Engineer: A tryptophan on one of the target's helices stands out at this site, among tyrosines and acidic side chains. The target is a HEAT repeat-containing protein from Actinomycetes, possibly just one domain of it, and the design is a 71-residue minibinder.

Target sequence: MTGPEFDECDCPENVDASLDRAEPGAGPALLWLVLDESHPAAVVLPRIKRGLRSRDPQTRANALQSLGHFGRLHREIDDESLALLRIALHDRTVLGGYQLRGYADNAAGDIGSFVPRHRLPRWLRRRHAGPWRPRPLRR

Starting binder: MTIKEKFDKLPKQIKELKKDHPSRDVRQIEKQYNNQYKQFLKSGSVSPSTEKPFEKLIEYLEEKIERVEEQ

Predicted starting complex, target first:
């Protein structure tokens, strides 16, 4: 799957290459990787963390979006990601009329809603009233 | 219905939600929509392989809207 002509949006190797080269498409590729839902957490989360550390604000914004979706879809998180998220909640860098901390706020909301509360630090639990769940069957 | 058409339906629903249920939850829904719409526009591509992830995101936004409407 790493052939020269297989540059599809949901390939982990293509995300790695984009991150390695600091390409403008690295952030979008990372977002598509998580939203595809065909990859296990062990494949997705390391790449999200790479994106969270990028010098490129667009890649960091997409990584924050991806982290929120990761928490929603996989129902888990690790301490390193939580530390990076906390830093990003104070990042006033402006991107397209919005601050990165706004992207972090959205991610924190999804993580607080979907990741089991016992795995969340106190600072994150304080931001959210409780878990969100899909609406149960009524009949 | 295309992904673009599904995105285009949400602003009206969000506007009505802001009018009828002003809350922090509604402001978060609006922020999430705007950020995802920006991402969709920047992709510059409309292909079957990129459609499924955005469709699932739209379903998530729709579920959040419905949850607020039931409050």

How does the binder sit?

Analyst: Its second helix runs past target Y98, Y103 and D105, while its third lies against that tryptophan, W32, and reaches target H69 and D110. All structures and binding effects here are computed estimates, still in need of experimental confirmation. Each step changes the template, meaning the best binder so far, and is compared with it.

Engineer: Take S to I at position 43, in the binder's second helix. The serine has no steady target contact. Would you expect this to destabilise the complex?

Analyst: No, the complex is likely stabilised. I43 packs against target P28, and binder T50 gains target F6. A branched hydrocarbon probably suits this nonpolar patch better than a small hydroxyl. This becomes the template.

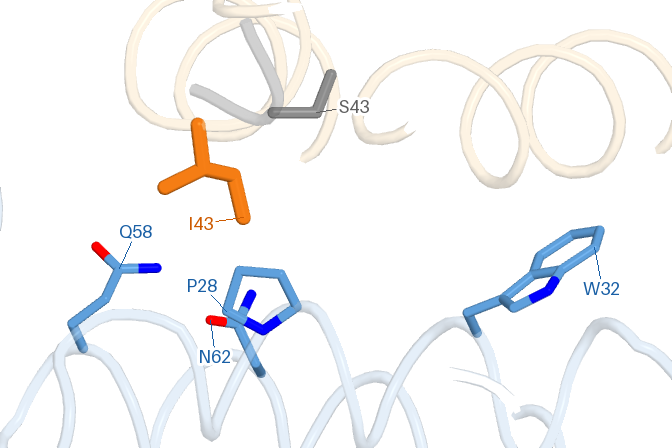
S to I at position 43 near target P28, W32, Q58 and N62, with the old side chain gray, the new one orange and target residues blue. In every panel, a dashed line is a polar contact in that particular model; the text counts only contacts that most of the models share.

Engineer: P to L at position 53, in the third helix, where the proline rests on target W32. Better, worse or tie?

Analyst: A predicted tie, so the template stays. Leucine reaches target F6, P28, L31 and W32, but the binder shifts and loses hydrogen bonds to target Q58, N62 and D110. Gains and losses may cancel.

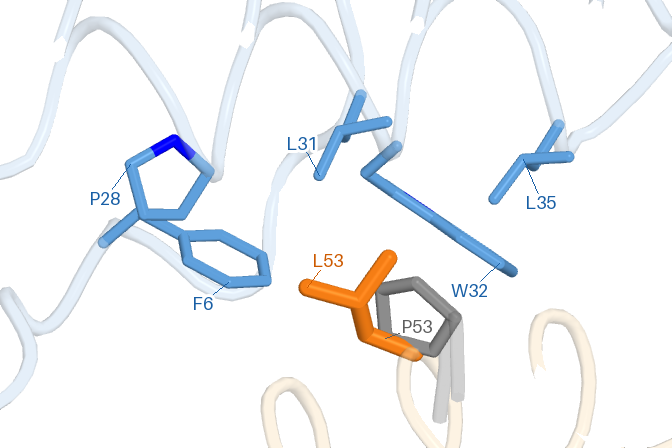
P to L at position 53, with target F6, P28, L31, W32 and L35.

Engineer: Q to R at position 28, in the second helix. The glutamine only grazes target D105 and N106. Would this count as affinity-maturing?

Analyst: Yes, predicted affinity rises greatly. R28 forms a salt bridge with target D105, while binder K31 gives up its own. Arginine's reach and positive charge probably suit that aspartate, despite target R127 nearby. The change is carried forward.

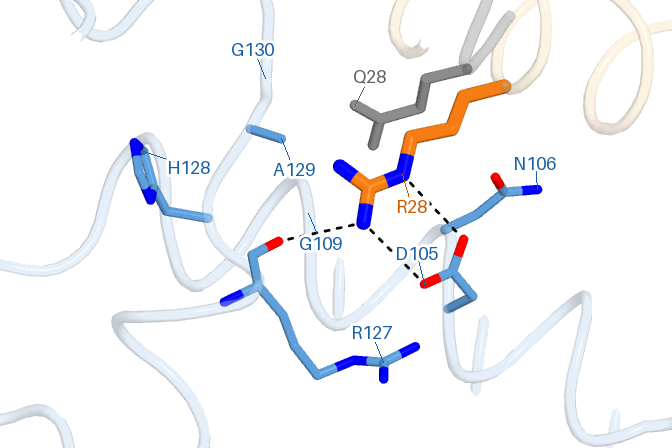
Q to R at position 28, with target D105, N106, G109 and R127.

Engineer: K to W at position 56 with Y to R at position 60, both in the third helix. The lysine lies against target W32 and L35 and pairs with E37. The tyrosine contacts target H69, R72 and W132 and hydrogen-bonds to D110. Is the complex destabilised?

Analyst: Yes, likely severely, and no reliable pose emerges. Removing a salt bridge and a well-seated ring, while putting a positive charge near target R72, could explain it, but the changes cannot be judged separately. Both are dropped.

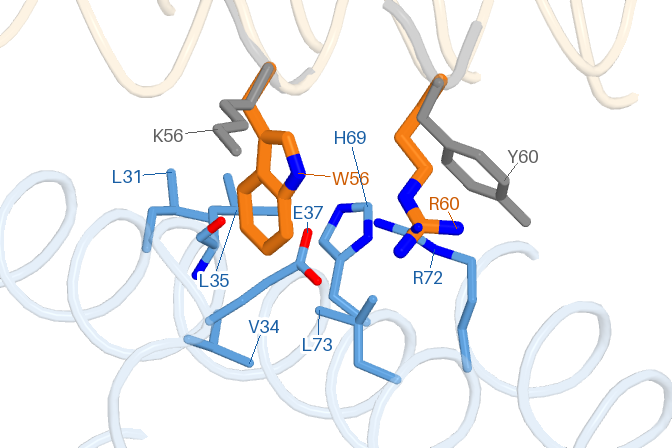
K to W at position 56 and Y to R at position 60, laid onto the earlier pose, with target L35, E37, H69 and R72.

Engineer: P to L at position 53 again, with the proline now touching target P28, L31 and W32. How would you tag it?

Analyst: A tie in the predictions, leaving the template as it is. Leucine keeps target L31 and W32, but binder I43 and T50 lose target P28. The extra bulk seems to rearrange packing without improving it.

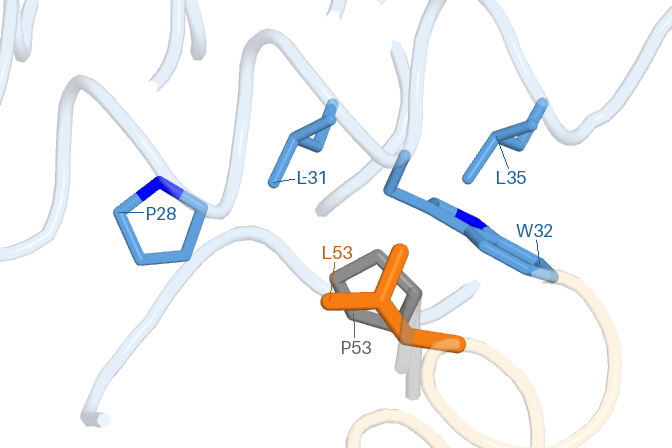
P to L at position 53, with target P28, L31, W32 and L35.

Engineer: S to K at position 49, early in the third helix, where the serine has no consistent partner. Does affinity mature?

Analyst: No, modelled affinity erodes sharply, so the serine stays. K49 touches target D7 and hydrogen-bonds to its backbone, but the pose moves and contacts with target Q58, Q65 and P131 vanish. The long side chain may disturb the overall fit.

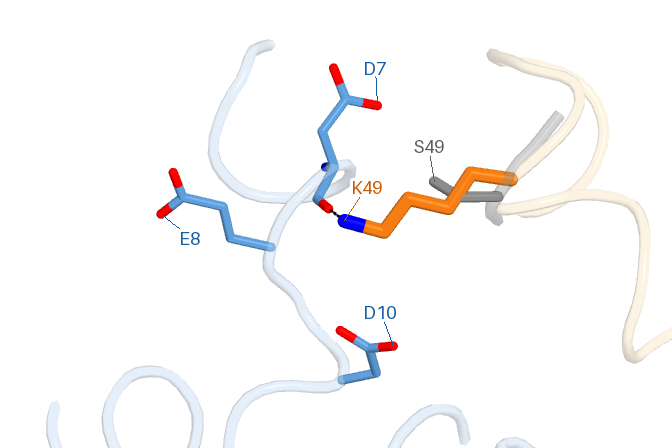
S to K at position 49, with the old binder laid onto the new pose, near target D7, E8 and D10.

Engineer: R to L at position 24, in the second helix. The arginine just brushes target R127. Would that destabilise the complex?

Analyst: Yes, the predicted loss is large, and the binder has no dependable placement. So faint a contact with a like charge does not explain this. R24 stays.

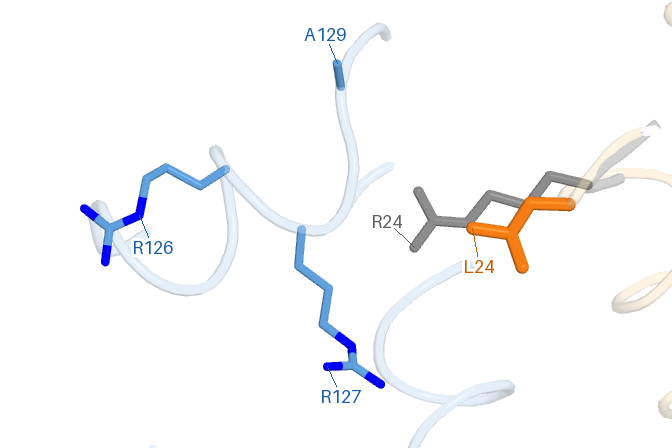
R to L at position 24, with target R126, R127 and A129.

Engineer: K to F at position 31 with Q to M at position 39, both in the second helix. The lysine skims target Y98 and N106. The glutamine hydrogen-bonds to target Q65 and lies against Y103. Better, worse or tie?

Analyst: Predicted better, and this is the new template. F31 settles against target Y98, G102 and Y103, and M39 against target L31 and W32. The pose shifts, and binder R28 adds hydrogen bonds to target D105 and N106. A ring among tyrosines and a flexible nonpolar chain beside tryptophan both plausibly help, though neither can be credited alone.

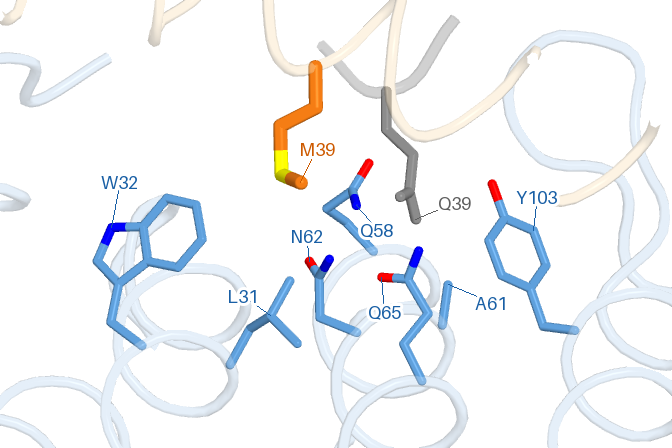
Q to M at position 39, with target L31, W32, Q65 and Y103.

Engineer: K to R at position 64, in the third helix, where the lysine forms a salt bridge with target D110. Is that affinity-maturing?

Analyst: No, computed affinity falls steeply, and the lysine is kept. Arginine retains the bridge and adds target S113 and F114, but the binder shifts, losing contacts at target L35, H69 and D105. The broader charged group may be accommodated at their expense.

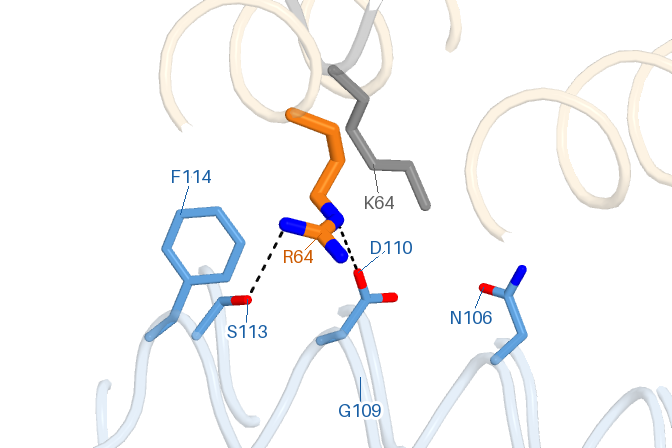
K to R at position 64, with target D110, S113 and F114.

Engineer: S to K at position 49 on this template, where the serine touches target D7 and hydrogen-bonds to its backbone. Would you expect destabilisation?

Analyst: Yes, likely a large one, so it is discarded. Lysine hardly reaches target D7 or E8, and binder L57 and Y60 lose target H69. Nearby acids apparently do not make up for a poorer fit.

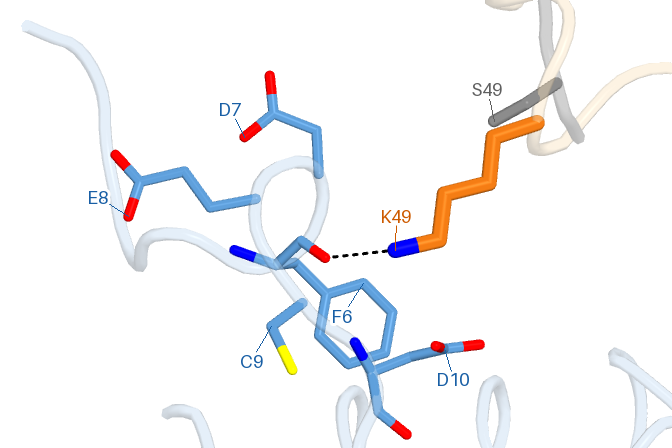
S to K at position 49, with the old binder laid onto the new pose, near target F6, D7, E8 and D10.

Engineer: K to L at position 38 with K to M at position 42, in the second helix. The lysines graze target G96 and M1, respectively. Your tag?

Analyst: Much worse, as predicted, so neither is kept. L38 finds no steady partner, M42 only skims target Q58, and binder R28 loses some contact with target D105. The pair may shed useful positive charge without burying nonpolar surface in return.

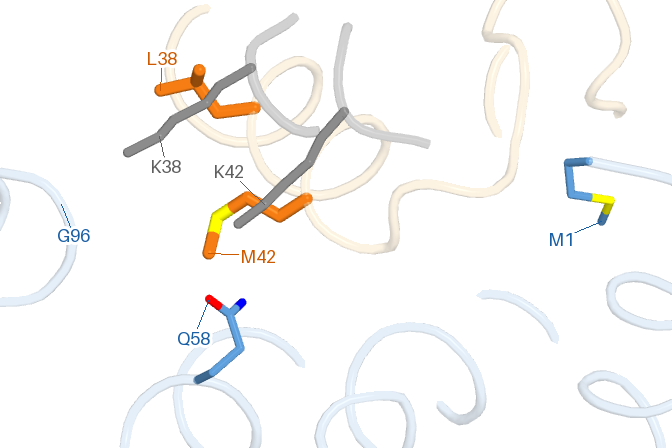
K to L at position 38 and K to M at position 42, with target M1, Q58 and G96.

Engineer: D to E at position 8, in the first helix, with no steady target contact. Would this mature affinity?

Analyst: No, expected affinity drops greatly, and D8 stays. Glutamate makes no lasting contact either, yet the pose moves and binder M39 and F54 lose target W32. Local contacts do not explain why.

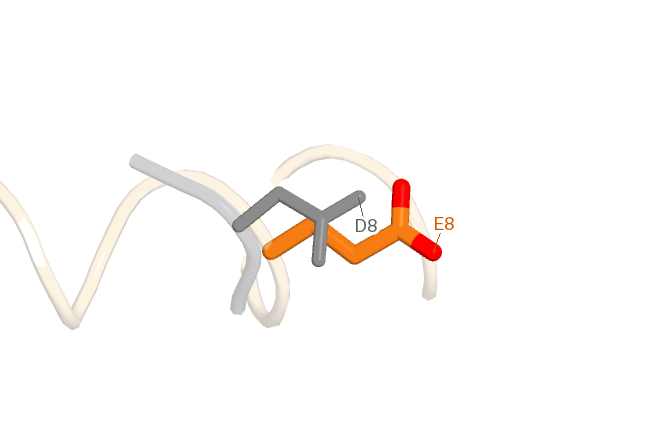
D to E at position 8, with no target residue close enough to draw.

Engineer: S to K at position 49 together with K to R at position 64. The serine bonds to target D7's backbone, and the lysine pairs with target D110. Is the complex destabilised?

Analyst: Yes, likely by a wide margin, so the template holds. K49 touches target D7 without the hydrogen bond, while R64 keeps its bridge and adds target F114. The pose shifts and binder F54 leaves target W32. Each change fares badly alone, and neither appears to rescue the other.

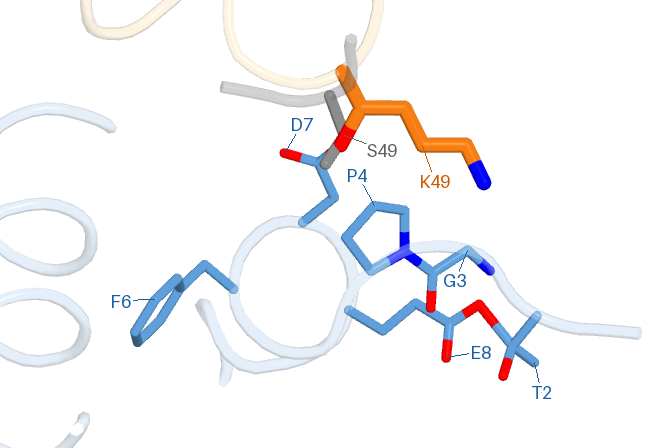
S to K at position 49, with target P4, F6, D7 and E8.

Engineer: R to L at position 24 with K to V at position 64. The arginine now hydrogen-bonds to target R127's backbone, and the lysine bridges to target D110. Better, worse or tie?

Analyst: Far worse in the predictions, with no trustworthy pose, and both are dropped. Neither replacement can make those polar bonds. Leucine alone already had this effect on an earlier template, so valine's share is unclear.

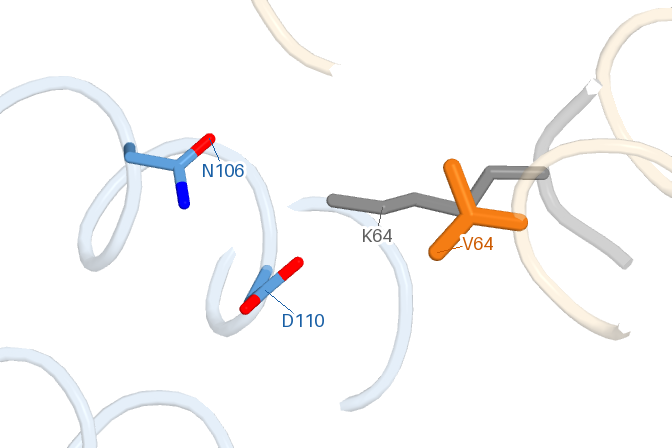
K to V at position 64, with target N106 and D110.

Engineer: Q to V at position 32, in the second helix, where the glutamine lightly touches target N106. Is this affinity-maturing?

Analyst: No, predicted affinity erodes heavily, so Q32 stays. Valine also only grazes target N106, but binder R28 loses its hydrogen bonds to target D105 and N106. Valine's branching suits helices poorly and might unsettle R28, one turn away.

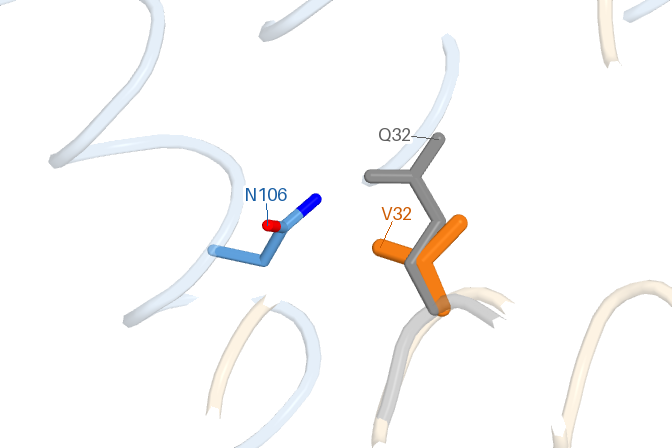
Q to V at position 32, with target N106.

Engineer: D to E at position 25 with R to S at position 28, in the second helix. The aspartate has no steady partner. The arginine pairs with target D105 and hydrogen-bonds to both it and N106. Would you expect destabilisation?

Analyst: Yes, the modelled complex is far less stable, and the pair is dropped. E25 finds no lasting contact, S28 only hydrogen-bonds to target N106, and the pose shifts. The lost salt bridge is a plausible cause, though the glutamate may contribute.

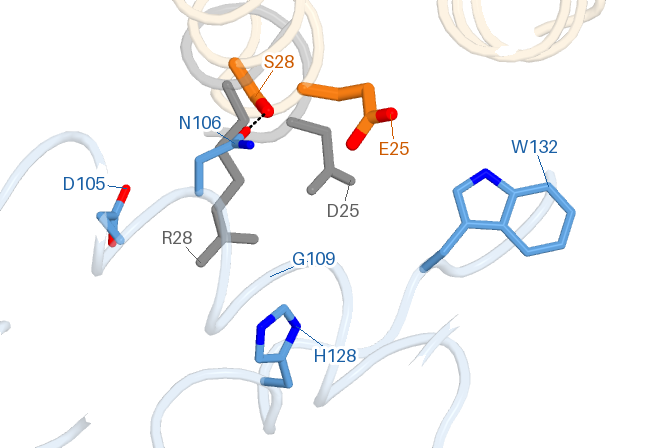
D to E at position 25 and R to S at position 28, with target D105, N106, H128 and W132.

Engineer: Which design comes out best overall?

Analyst: The template carrying R28, F31, M39 and I43. It is predicted to bind far better than the start, with a confidently modelled interface.

Final binder: MTIKEKFDKLPKQIKELKKDHPSRDVRRIEFQYNNQYKMFLKIGSVSPSTEKPFEKLIEYLEEKIERVEEQ

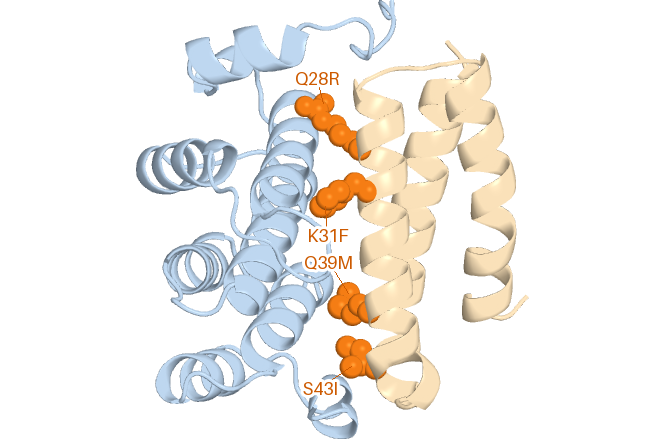
The whole final complex, target pale blue and binder pale orange, with side chains that differ from the start as orange spheres.

Engineer: So what does this target want from a binder?

Analyst: The predictions favor nonpolar packing flanked by specific polar bonds. Binder M39, T50, P53 and F54 gather around target W32, and I43 covers target M1 and F6. An aromatic ring at binder position 31, introduced together with M39, fits against target Y98 and Y103, and binder Y60 lies against target H69, R72 and F114.

Around these, they favor arginine at binder position 28 for target D105, lysines at 56 and 64 for target E37 and D110, a small serine at 49 beside target D7, and keeping binder R24, Q32 and D8. Leucine at 53 brings no predicted gain. They disfavor lysine at 49, arginine at 64, replacing K56 and Y60 together, and making peripheral lysines 38 and 42 both nonpolar. Even a conservative change that adds contacts can lower predicted binding when the rest of the interface moves.